# Design review: a minibinder against a Bacillaceae universal stress protein

The starting design is a 64-residue minibinder for which the model finds no reliable placement on its target, a universal stress protein from Bacillaceae.

Target sequence: MTTKYENILIAVDGSEEAKKGFEKAIDIAKRNEAALHIVHIVDNGYFASVEALAHASIPDYNEQQGKKLLAEYEQAAKEAGAPSVHALMETGSPKSLIPNRIANQVQADLIVCGATGIHGMERLFLGSVSEHITRTAKCDVLIVRNNEDNK

Starting binder sequence: MPPTLYTLTKEDLENHEIASFLFIDDEEGPYVIIELDDGKLHRVFIEEPDPSEGALKVRDRLAQ

Modelled complex:
């Protein structure tokens, strides 16, 4: 059986885990001549901190940083040779938005995301966001771990 | 180079880190392909096990 992906959704943020997932998503997109849809979710529940209070327009700051991050990922994907690159930014909860609304919007047949670290007994353990996406998505889901030996 | 699917063993997990999990919803049922850091792919089937807690717990975590 040959499964060919046509629309790959990759969720990114500023983490190294997302970067590893992104690199893998590019490779898959090139091999499948698939469209790559890069999504960044601004989580508006995160910015209640001392650093966030240093900025007068905290929601605008997060949106501007998200736009900058997304533009960097989009440019990197184009430079890496991904055949069709699209970028999307949304505000809300990643685990509710990615497997349903956004996946449907781009007609994703593969969702790629990075895993948070493993904290427990088994290395087969997923983070809560990755687990929820895997359970609720109606397409294949690839979870990529950052296995750097040192950092 | 063609992909080969191996059976996952305890030795594999002792000697390698997991690089990725690919969850596939297939007509024969959901399963997971686990990629280790040596690039090898291992398929973990969803079985109809005896309801012993060990096997069921692993299957439930991978399928949920």
């Amino acid at each position: 059986m040959t499964t060919k992906y046509e629309n790959i959704l990759i969720a990114v943020d500023g983490s190294e885990e997302a970067k590893k997932g992104f690199e893998k998503a590019i490779d898959i997109a090139k091999r499948n001549e698939a469209a790559l849809h890069i999504v960044h979710i601004v989580d508006n529940g995160y910015f209640a901190s001392v650093e966030a209070l240093a900025h007068a327009s905290i929601p605008d700051y997060n949106e501007q940083q998200g736009k900058k991050l997304l533009a960097e990922y989009e440019q990197a994907a184009k430079e890496a040779g991904a055949p069709s690159v699209h970028a999307l930014m949304e505000t809300g909860s990643p685990k509710s938005l990615i497997p349903n609304r956004i996946a449907n919007q781009v007609q994703a047949d593969l969702i790629v995301c990075g895993a948070t670290g493993i904290h427990g007994m088994e290395r087969l353990f997923l983070g809560s966001v990755s687990e929820h996406i895997t359970r609720t998505a109606k397409c294949d889901v690839l979870i990529v771990r950052n296995n750097e030996d040192n950092k | 180079m063609p992909p080969t699917l191996y059976t996952l063993t305890k030795e594999d997990l002792e000697n390698h880190e997991i690089a990725s999990f690919l969850f596939i919803d297939d007509e024969e049922g959901p399963y997971v392909i686990i990629e280790l850091d040596d690039g090898k792919l291992h398929r973990v089937f969803i079985e109809e096990p005896d309801p012993s807690e060990g096997a069921l717990k692993v299957r439930d975590r991978l399928a949920q």

All structures and outcomes here are computed predictions, untested by experiment. Every change is in the binder, and each candidate is compared with the baseline, the best design up to that point.

## p.Asp25Glu

With p.Asp25Glu, the design is a poorer predicted binder. The change lengthens an acidic side chain in strand 1, but neither version has a dependable pose, so contacts cannot explain the result. Asp25 stays.

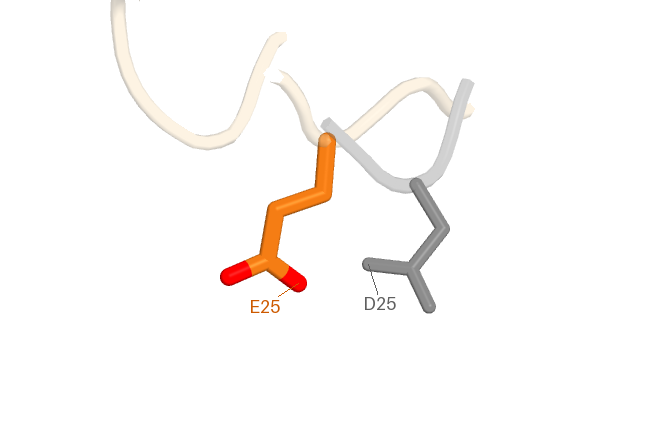
The site of p.Asp25Glu, with the old side chain gray and the new one orange; target residues, blue in close-ups, are too distant to appear here. Here and below, any dashes link polar atoms that lie close in one sampled model; only those that persist from model to model count as bonds in the text.

## p.Ile18His

The change p.Ile18His is expected to hurt. A polar ring replaces a hydrophobic side chain in the loop before strand 1. The binder's placement remains uncertain, leaving no contacts to interpret, and Ile18 is retained.

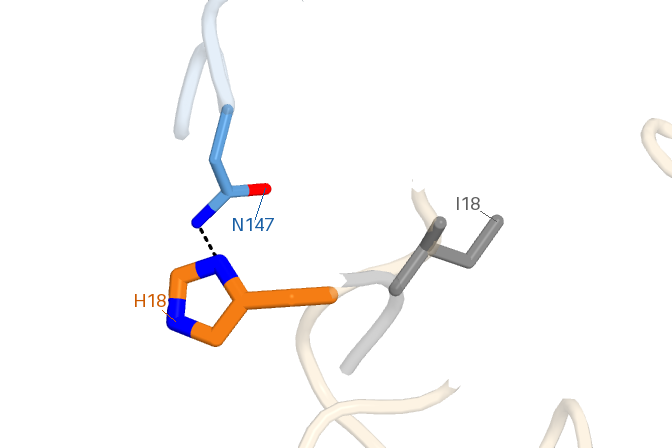
An overlay of p.Ile18His near target Asn147.

## p.Arg59Leu

Introducing p.Arg59Leu gives a far better predicted binder. The previously unplaced design now has a defined pose, with Leu59 in helix 2 resting against target Leu126. A medium-sized hydrophobic side chain probably suits this nonpolar target loop better than a long, charged arginine. This candidate becomes the baseline.

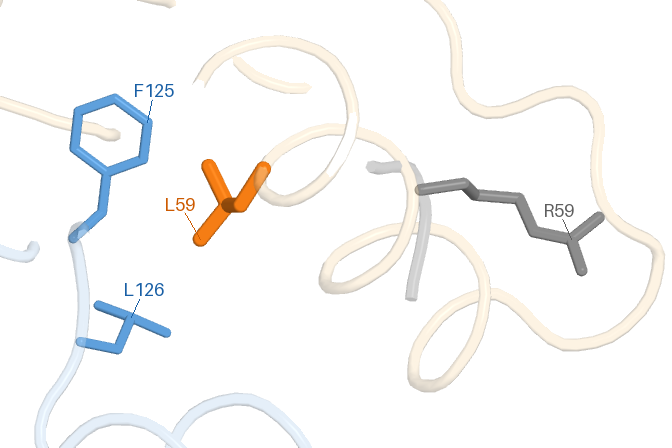
An overlay of p.Arg59Leu beside target Phe125 and Leu126.

## p.Ser52Asp and p.Leu59Val

Together, p.Ser52Asp and p.Leu59Val are strongly disfavored by the calculation. In the baseline's helix 2, Ser52 meets target Arg135 and Leu59 meets target Leu126. Neither replacement keeps a stable contact, although binder Glu17 gains one with target Asn147. Valine may be too short to reach the hydrophobic loop, but its effect cannot be separated from the aspartate's. Both are dropped.

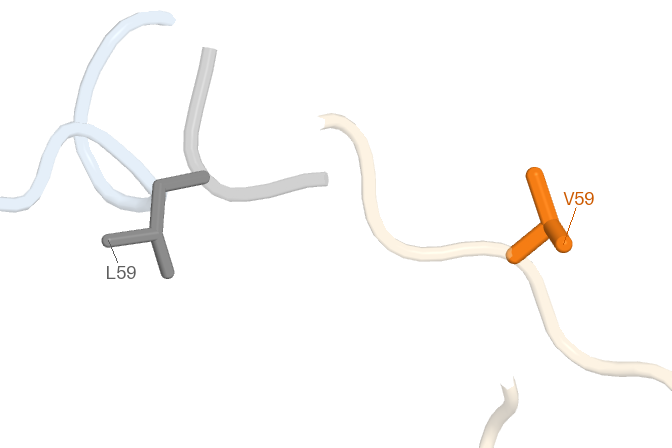
An overlay of p.Leu59Val, with no target residue near enough to show.

## p.Leu22Met and p.Asp25Asn

The candidate carrying p.Leu22Met and p.Asp25Asn is less likely to bind, by the model. In strand 1, Met22 keeps leucine's contact with target Leu142 and adds target Tyr5 and Leu110, while Asn25 only grazes target Asp140, as aspartate does. However, binder Phe21 loses its packing against target Arg145, and binder Phe23 against target Thr134 and Ile143. These aromatic contacts may matter more than the added ones. The baseline stands.

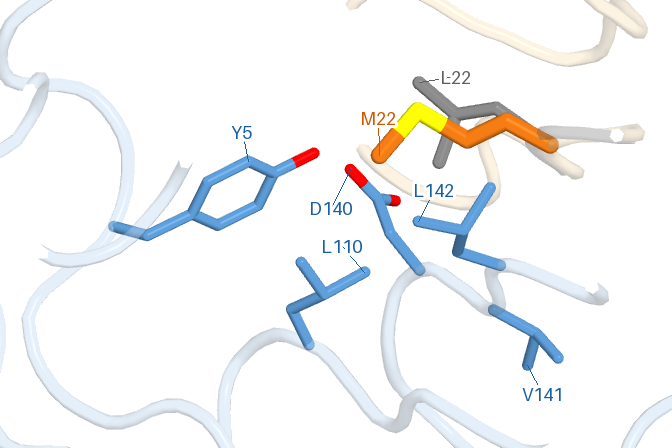
The change p.Leu22Met among target Tyr5, Leu110 and Leu142.

## p.Ser52Trp and p.Leu62Phe

Pairing p.Ser52Trp with p.Leu62Phe is predicted to be roughly neutral. In helix 2, position 52 trades target Arg135 for Leu124 and Leu126, and binder Asp50 gains a salt bridge to that arginine. Meanwhile, binder position 62 and Phe21 both lose contact with target Phe125. Gains and losses plausibly cancel, and neither change is kept.

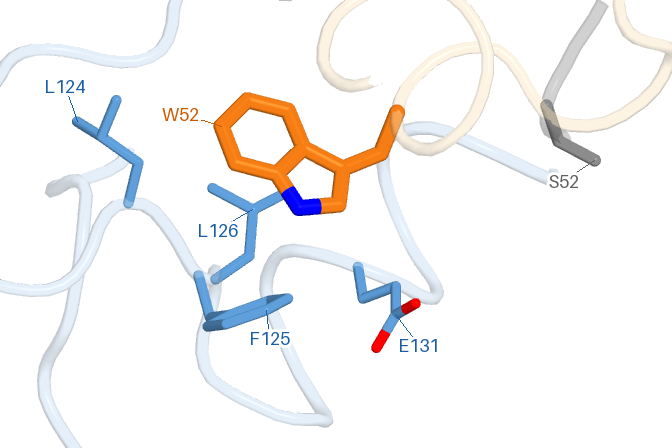
An overlay of p.Ser52Trp with target Leu124, Phe125, Leu126 and Glu131.

## p.Leu56Arg

By the model, p.Leu56Arg leaves the design about as likely to bind. Leu56 in helix 2 lies against target Glu131 and Thr134, whereas arginine lies against target Phe125 and forms no salt bridge. Binder Asp50 also picks up contact with target Arg135. This looks like an even exchange, and the baseline is unchanged.

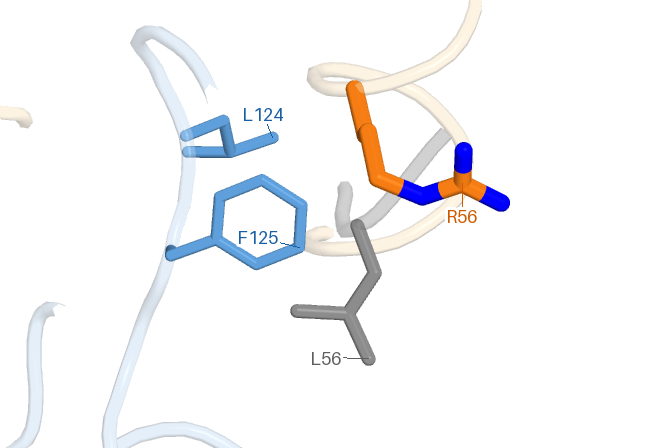
An overlay of p.Leu56Arg near target Leu124 and Phe125.

## p.Asp25Leu and p.Leu56Ile

The combination of p.Asp25Leu and p.Leu56Ile is predicted to be deleterious. Where Asp25 only skims target Asp140, Leu25 makes a backbone hydrogen bond to it and contacts target Lys138 and Cys139. Binder position 56 keeps target Thr134 and exchanges Glu131 for Arg135. These contacts do not explain the decline, and both changes are set aside.

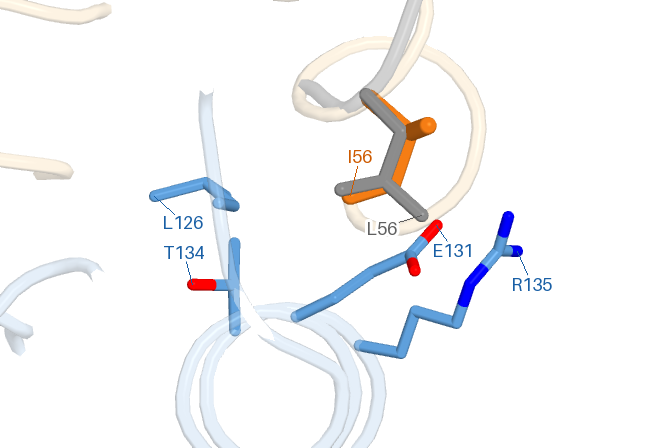
The change p.Leu56Ile with target Leu126, Glu131, Thr134 and Arg135.

## p.Ala19His and p.Ser52Val

The calculation favors p.Ala19His with p.Ser52Val. His19 in strand 1 preserves alanine's backbone hydrogen bond with target Arg145. Ser52 contacts only target Arg135, while Val52 also reaches Leu126, Glu131 and Thr134. Nearby, binder Asp50 gains packing and a salt bridge with target Arg135, and binder Pro51 meets target Thr134.

A compact, branched side chain may seat the start of helix 2 more snugly on the target helix, though neither change is tested alone. Both enter the baseline.

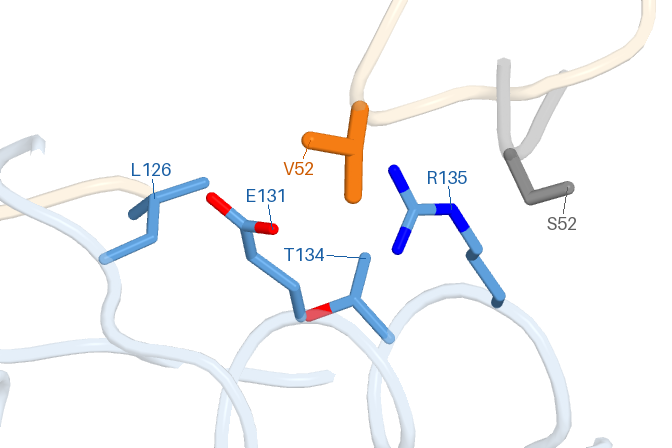
An overlay of p.Ser52Val with target Leu126, Glu131, Thr134 and Arg135.

## p.Ile24Tyr

A much poorer predicted binder results from p.Ile24Tyr. Ile24 in strand 1 sits against target Asp140, which tyrosine hardly reaches. Binder Asp25 gains contacts with target Lys138 and Cys139 and a backbone hydrogen bond to Asp140, but binder Pro51 loses target Thr134 and binder Val52 loses target Leu126. The larger ring may disturb how strand and helix fit the target together. Ile24 stays.

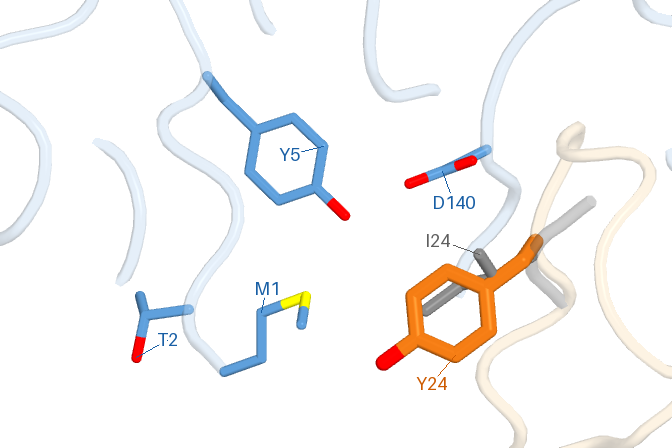
The change p.Ile24Tyr near target Met1, Thr2, Tyr5 and Asp140.

## p.Ile18Trp and p.Pro51His

Combining p.Ile18Trp and p.Pro51His is expected to hurt badly. Trp18 still lies against target Arg145 and adds Phe125, while its backbone hydrogen bond moves from target Arg145 to Asn147. His51 loses proline's contact with target Thr134.

The binder shifts, and its Glu53 gains a salt bridge to target Arg135, but its Ser20, Phe21 and Asp50 lose packing against target Val144, Arg145 and Arg135, respectively. Either the added bulk or the loss of a rigid proline could be responsible. Neither change is retained.

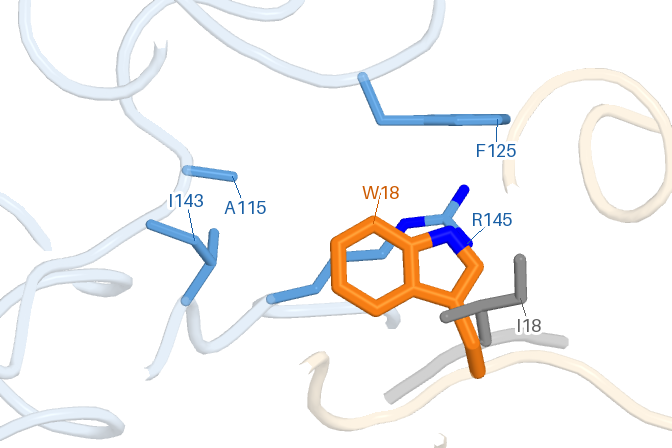
The change p.Ile18Trp with target Ala115, Phe125, Ile143 and Arg145.

## p.Phe23Leu and p.Leu59Tyr

With p.Phe23Leu and p.Leu59Tyr, the design is far less likely to bind, by the model. Leu23 keeps the backbone hydrogen bond with target Val141 but loses the ring's packing against target Thr134 and Ile143. Leu59 contacts target Phe125 in this baseline; Tyr59 adds a hydrogen bond to that residue's backbone and reaches target Leu126 and Arg145.

The pose moves, bringing binder His19 to target Asn147 and binder Glu53 and Leu56 to target Arg135. Binder Ile18 loses its hydrogen bond to target Arg145, and binder Phe21 and Asp50 lose packing. Shrinking one hydrophobic anchor while enlarging another may unseat the interface. The baseline stands.

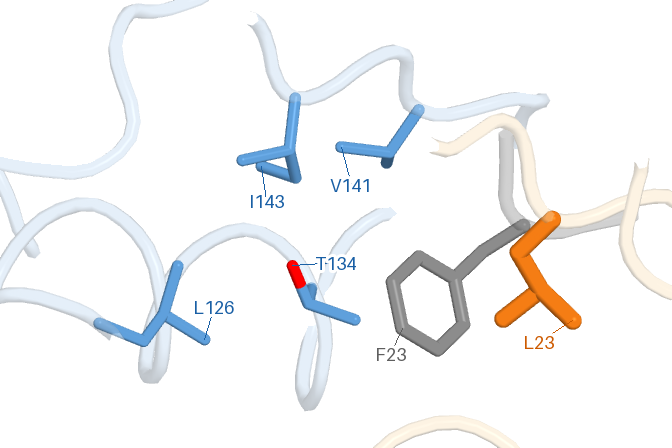
The change p.Phe23Leu among target Leu126, Thr134, Val141 and Ile143.

## p.Met1Ser and p.Leu56Arg

The pair p.Met1Ser and p.Leu56Arg is predicted to be beneficial. Binder position 1 has no lasting target contact in either form. In this baseline Leu56 lies against target Leu124 and Phe125. Arg56 keeps Leu124 and forms a salt bridge with target Glu131, despite the nearby positive charge of target Arg135.

That bridge is absent from the earlier, neutral Arg56 candidate, so the seating of helix 2 with Val52 may be what allows it. A contribution from Ser1 cannot be excluded. Both changes are carried forward.

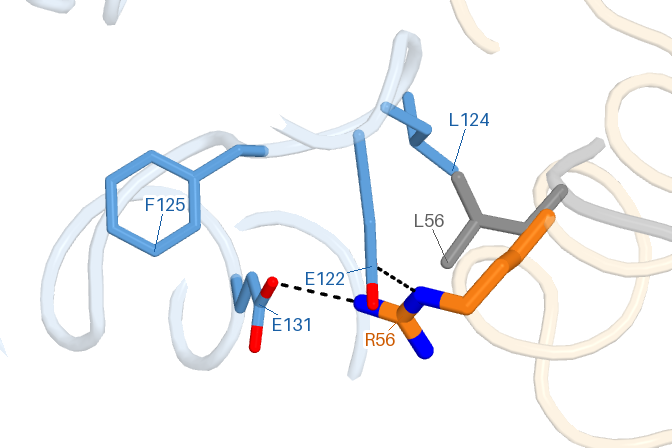
The change p.Leu56Arg with target Glu122, Leu124, Phe125 and Glu131.

## p.His19Val and p.Pro30Met

The calculation is largely indifferent to p.His19Val with p.Pro30Met. Val19 keeps the hydrogen bond with target Arg145, which uses only backbone atoms, and binder position 30 in strand 2 has no persistent target contact before or after. Neither change is adopted.

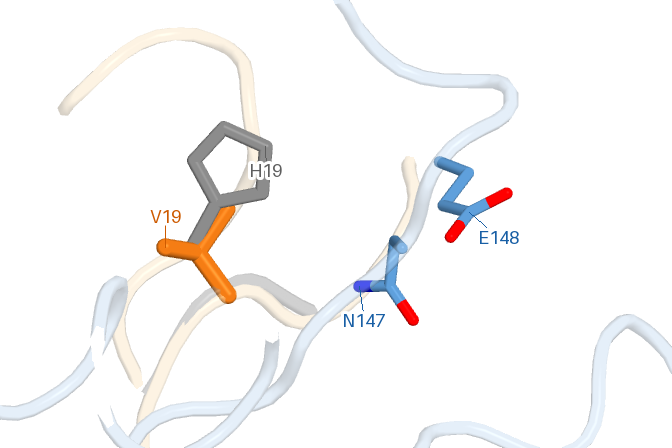
The change p.His19Val near target Asn147 and Glu148.

## p.Thr7Val and p.His19Ile

Little difference is expected from p.Thr7Val and p.His19Ile. Binder loop position 7 stays off the interface, and Ile19 makes the same backbone bond with target Arg145 as histidine, valine and alanine. Side-chain identity seems to matter little at position 19. The baseline remains.

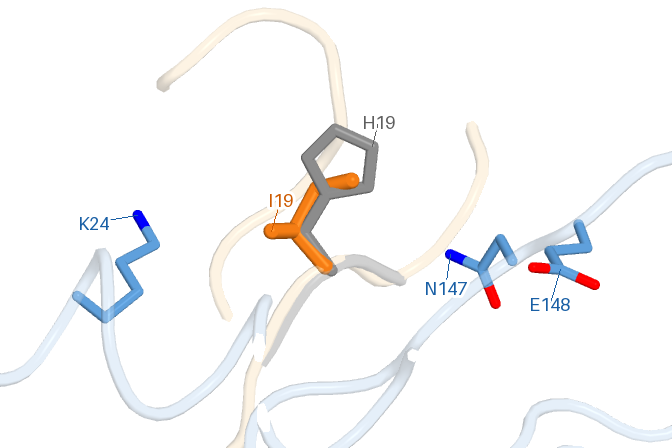
The change p.His19Ile near target Lys24, Asn147 and Glu148.

## p.Ser20Trp

The p.Ser20Trp candidate is a comparable predicted binder to the baseline. Ser20 in strand 1 only brushes target Leu142, Ile143 and Val144, whereas tryptophan presses against target Lys24, Leu142 and Val144. The salt bridge from binder Glu35 to target Lys24 disappears, perhaps offsetting the added packing. Ser20 is retained.

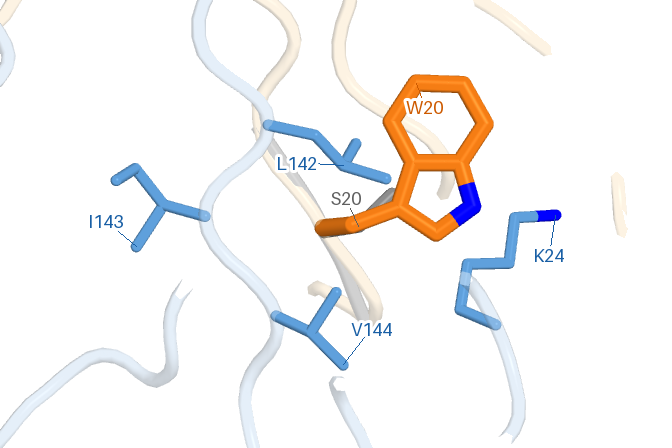
The change p.Ser20Trp with target Lys24, Leu142, Ile143 and Val144.

## The design with p.Met1Ser, p.Ala19His, p.Ser52Val, p.Leu56Arg and p.Leu59

The best design overall carries p.Met1Ser, p.Ala19His, p.Ser52Val, p.Leu56Arg and p.Arg59Leu. It is a far better predicted binder than the start, and its interface is modelled with confidence.

Final binder sequence: SPPTLYTLTKEDLENHEIHSFLFIDDEEGPYVIIELDDGKLHRVFIEEPDPVEGARKVLDRLAQ

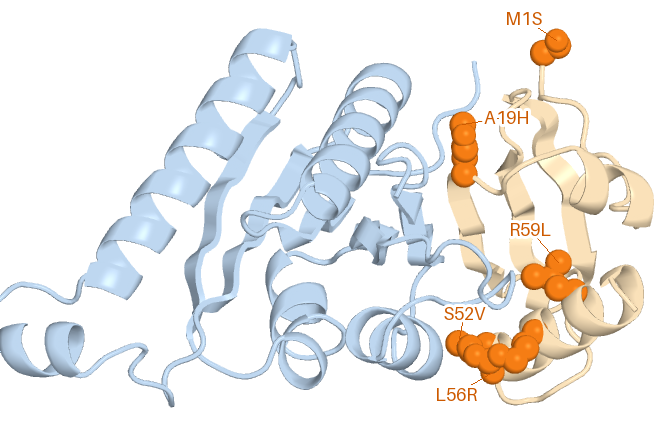
The whole final complex, with the target pale blue, the binder pale orange and side chains that differ from the start as orange spheres.

The predictions favor a binder that pairs strand 1 with the target's C-terminal strand, through backbone hydrogen bonds from binder positions 19, 21 and 23 to target Arg145, Ile143 and Val141. Position 19 accepts varied side chains. Aromatic rings appear to suit the other two, with binder Phe21 against target Leu124, Leu126, Ile143 and Arg145, and binder Phe23 against target Leu126 and Thr134. The binder's aliphatic Leu22 and Ile24 cover target Leu142 and Asp140.

On helix 2, the clearest preference is for leucine over arginine at position 59, facing the target's hydrophobic Leu124 to Leu126 loop. The favored design also sets compact Pro51 and Val52 against the target helix. Salt bridges flank this core, from binder Glu35, Asp50 and Arg56 to target Lys24, Arg135 and Glu131, although the value of Arg56 appears to depend on its surroundings.

The predictions argue against binder His18, Tyr24 and Glu25, each disfavored alone. Evidence against other replacements for Ile18 and Asp25, and against Met22, Leu23, His51, Asp52, Val59 and Tyr59, comes only from paired changes. Overall, they favor preserving the joint fit of strand and helix over adding bulky side chains that gain contacts at its expense.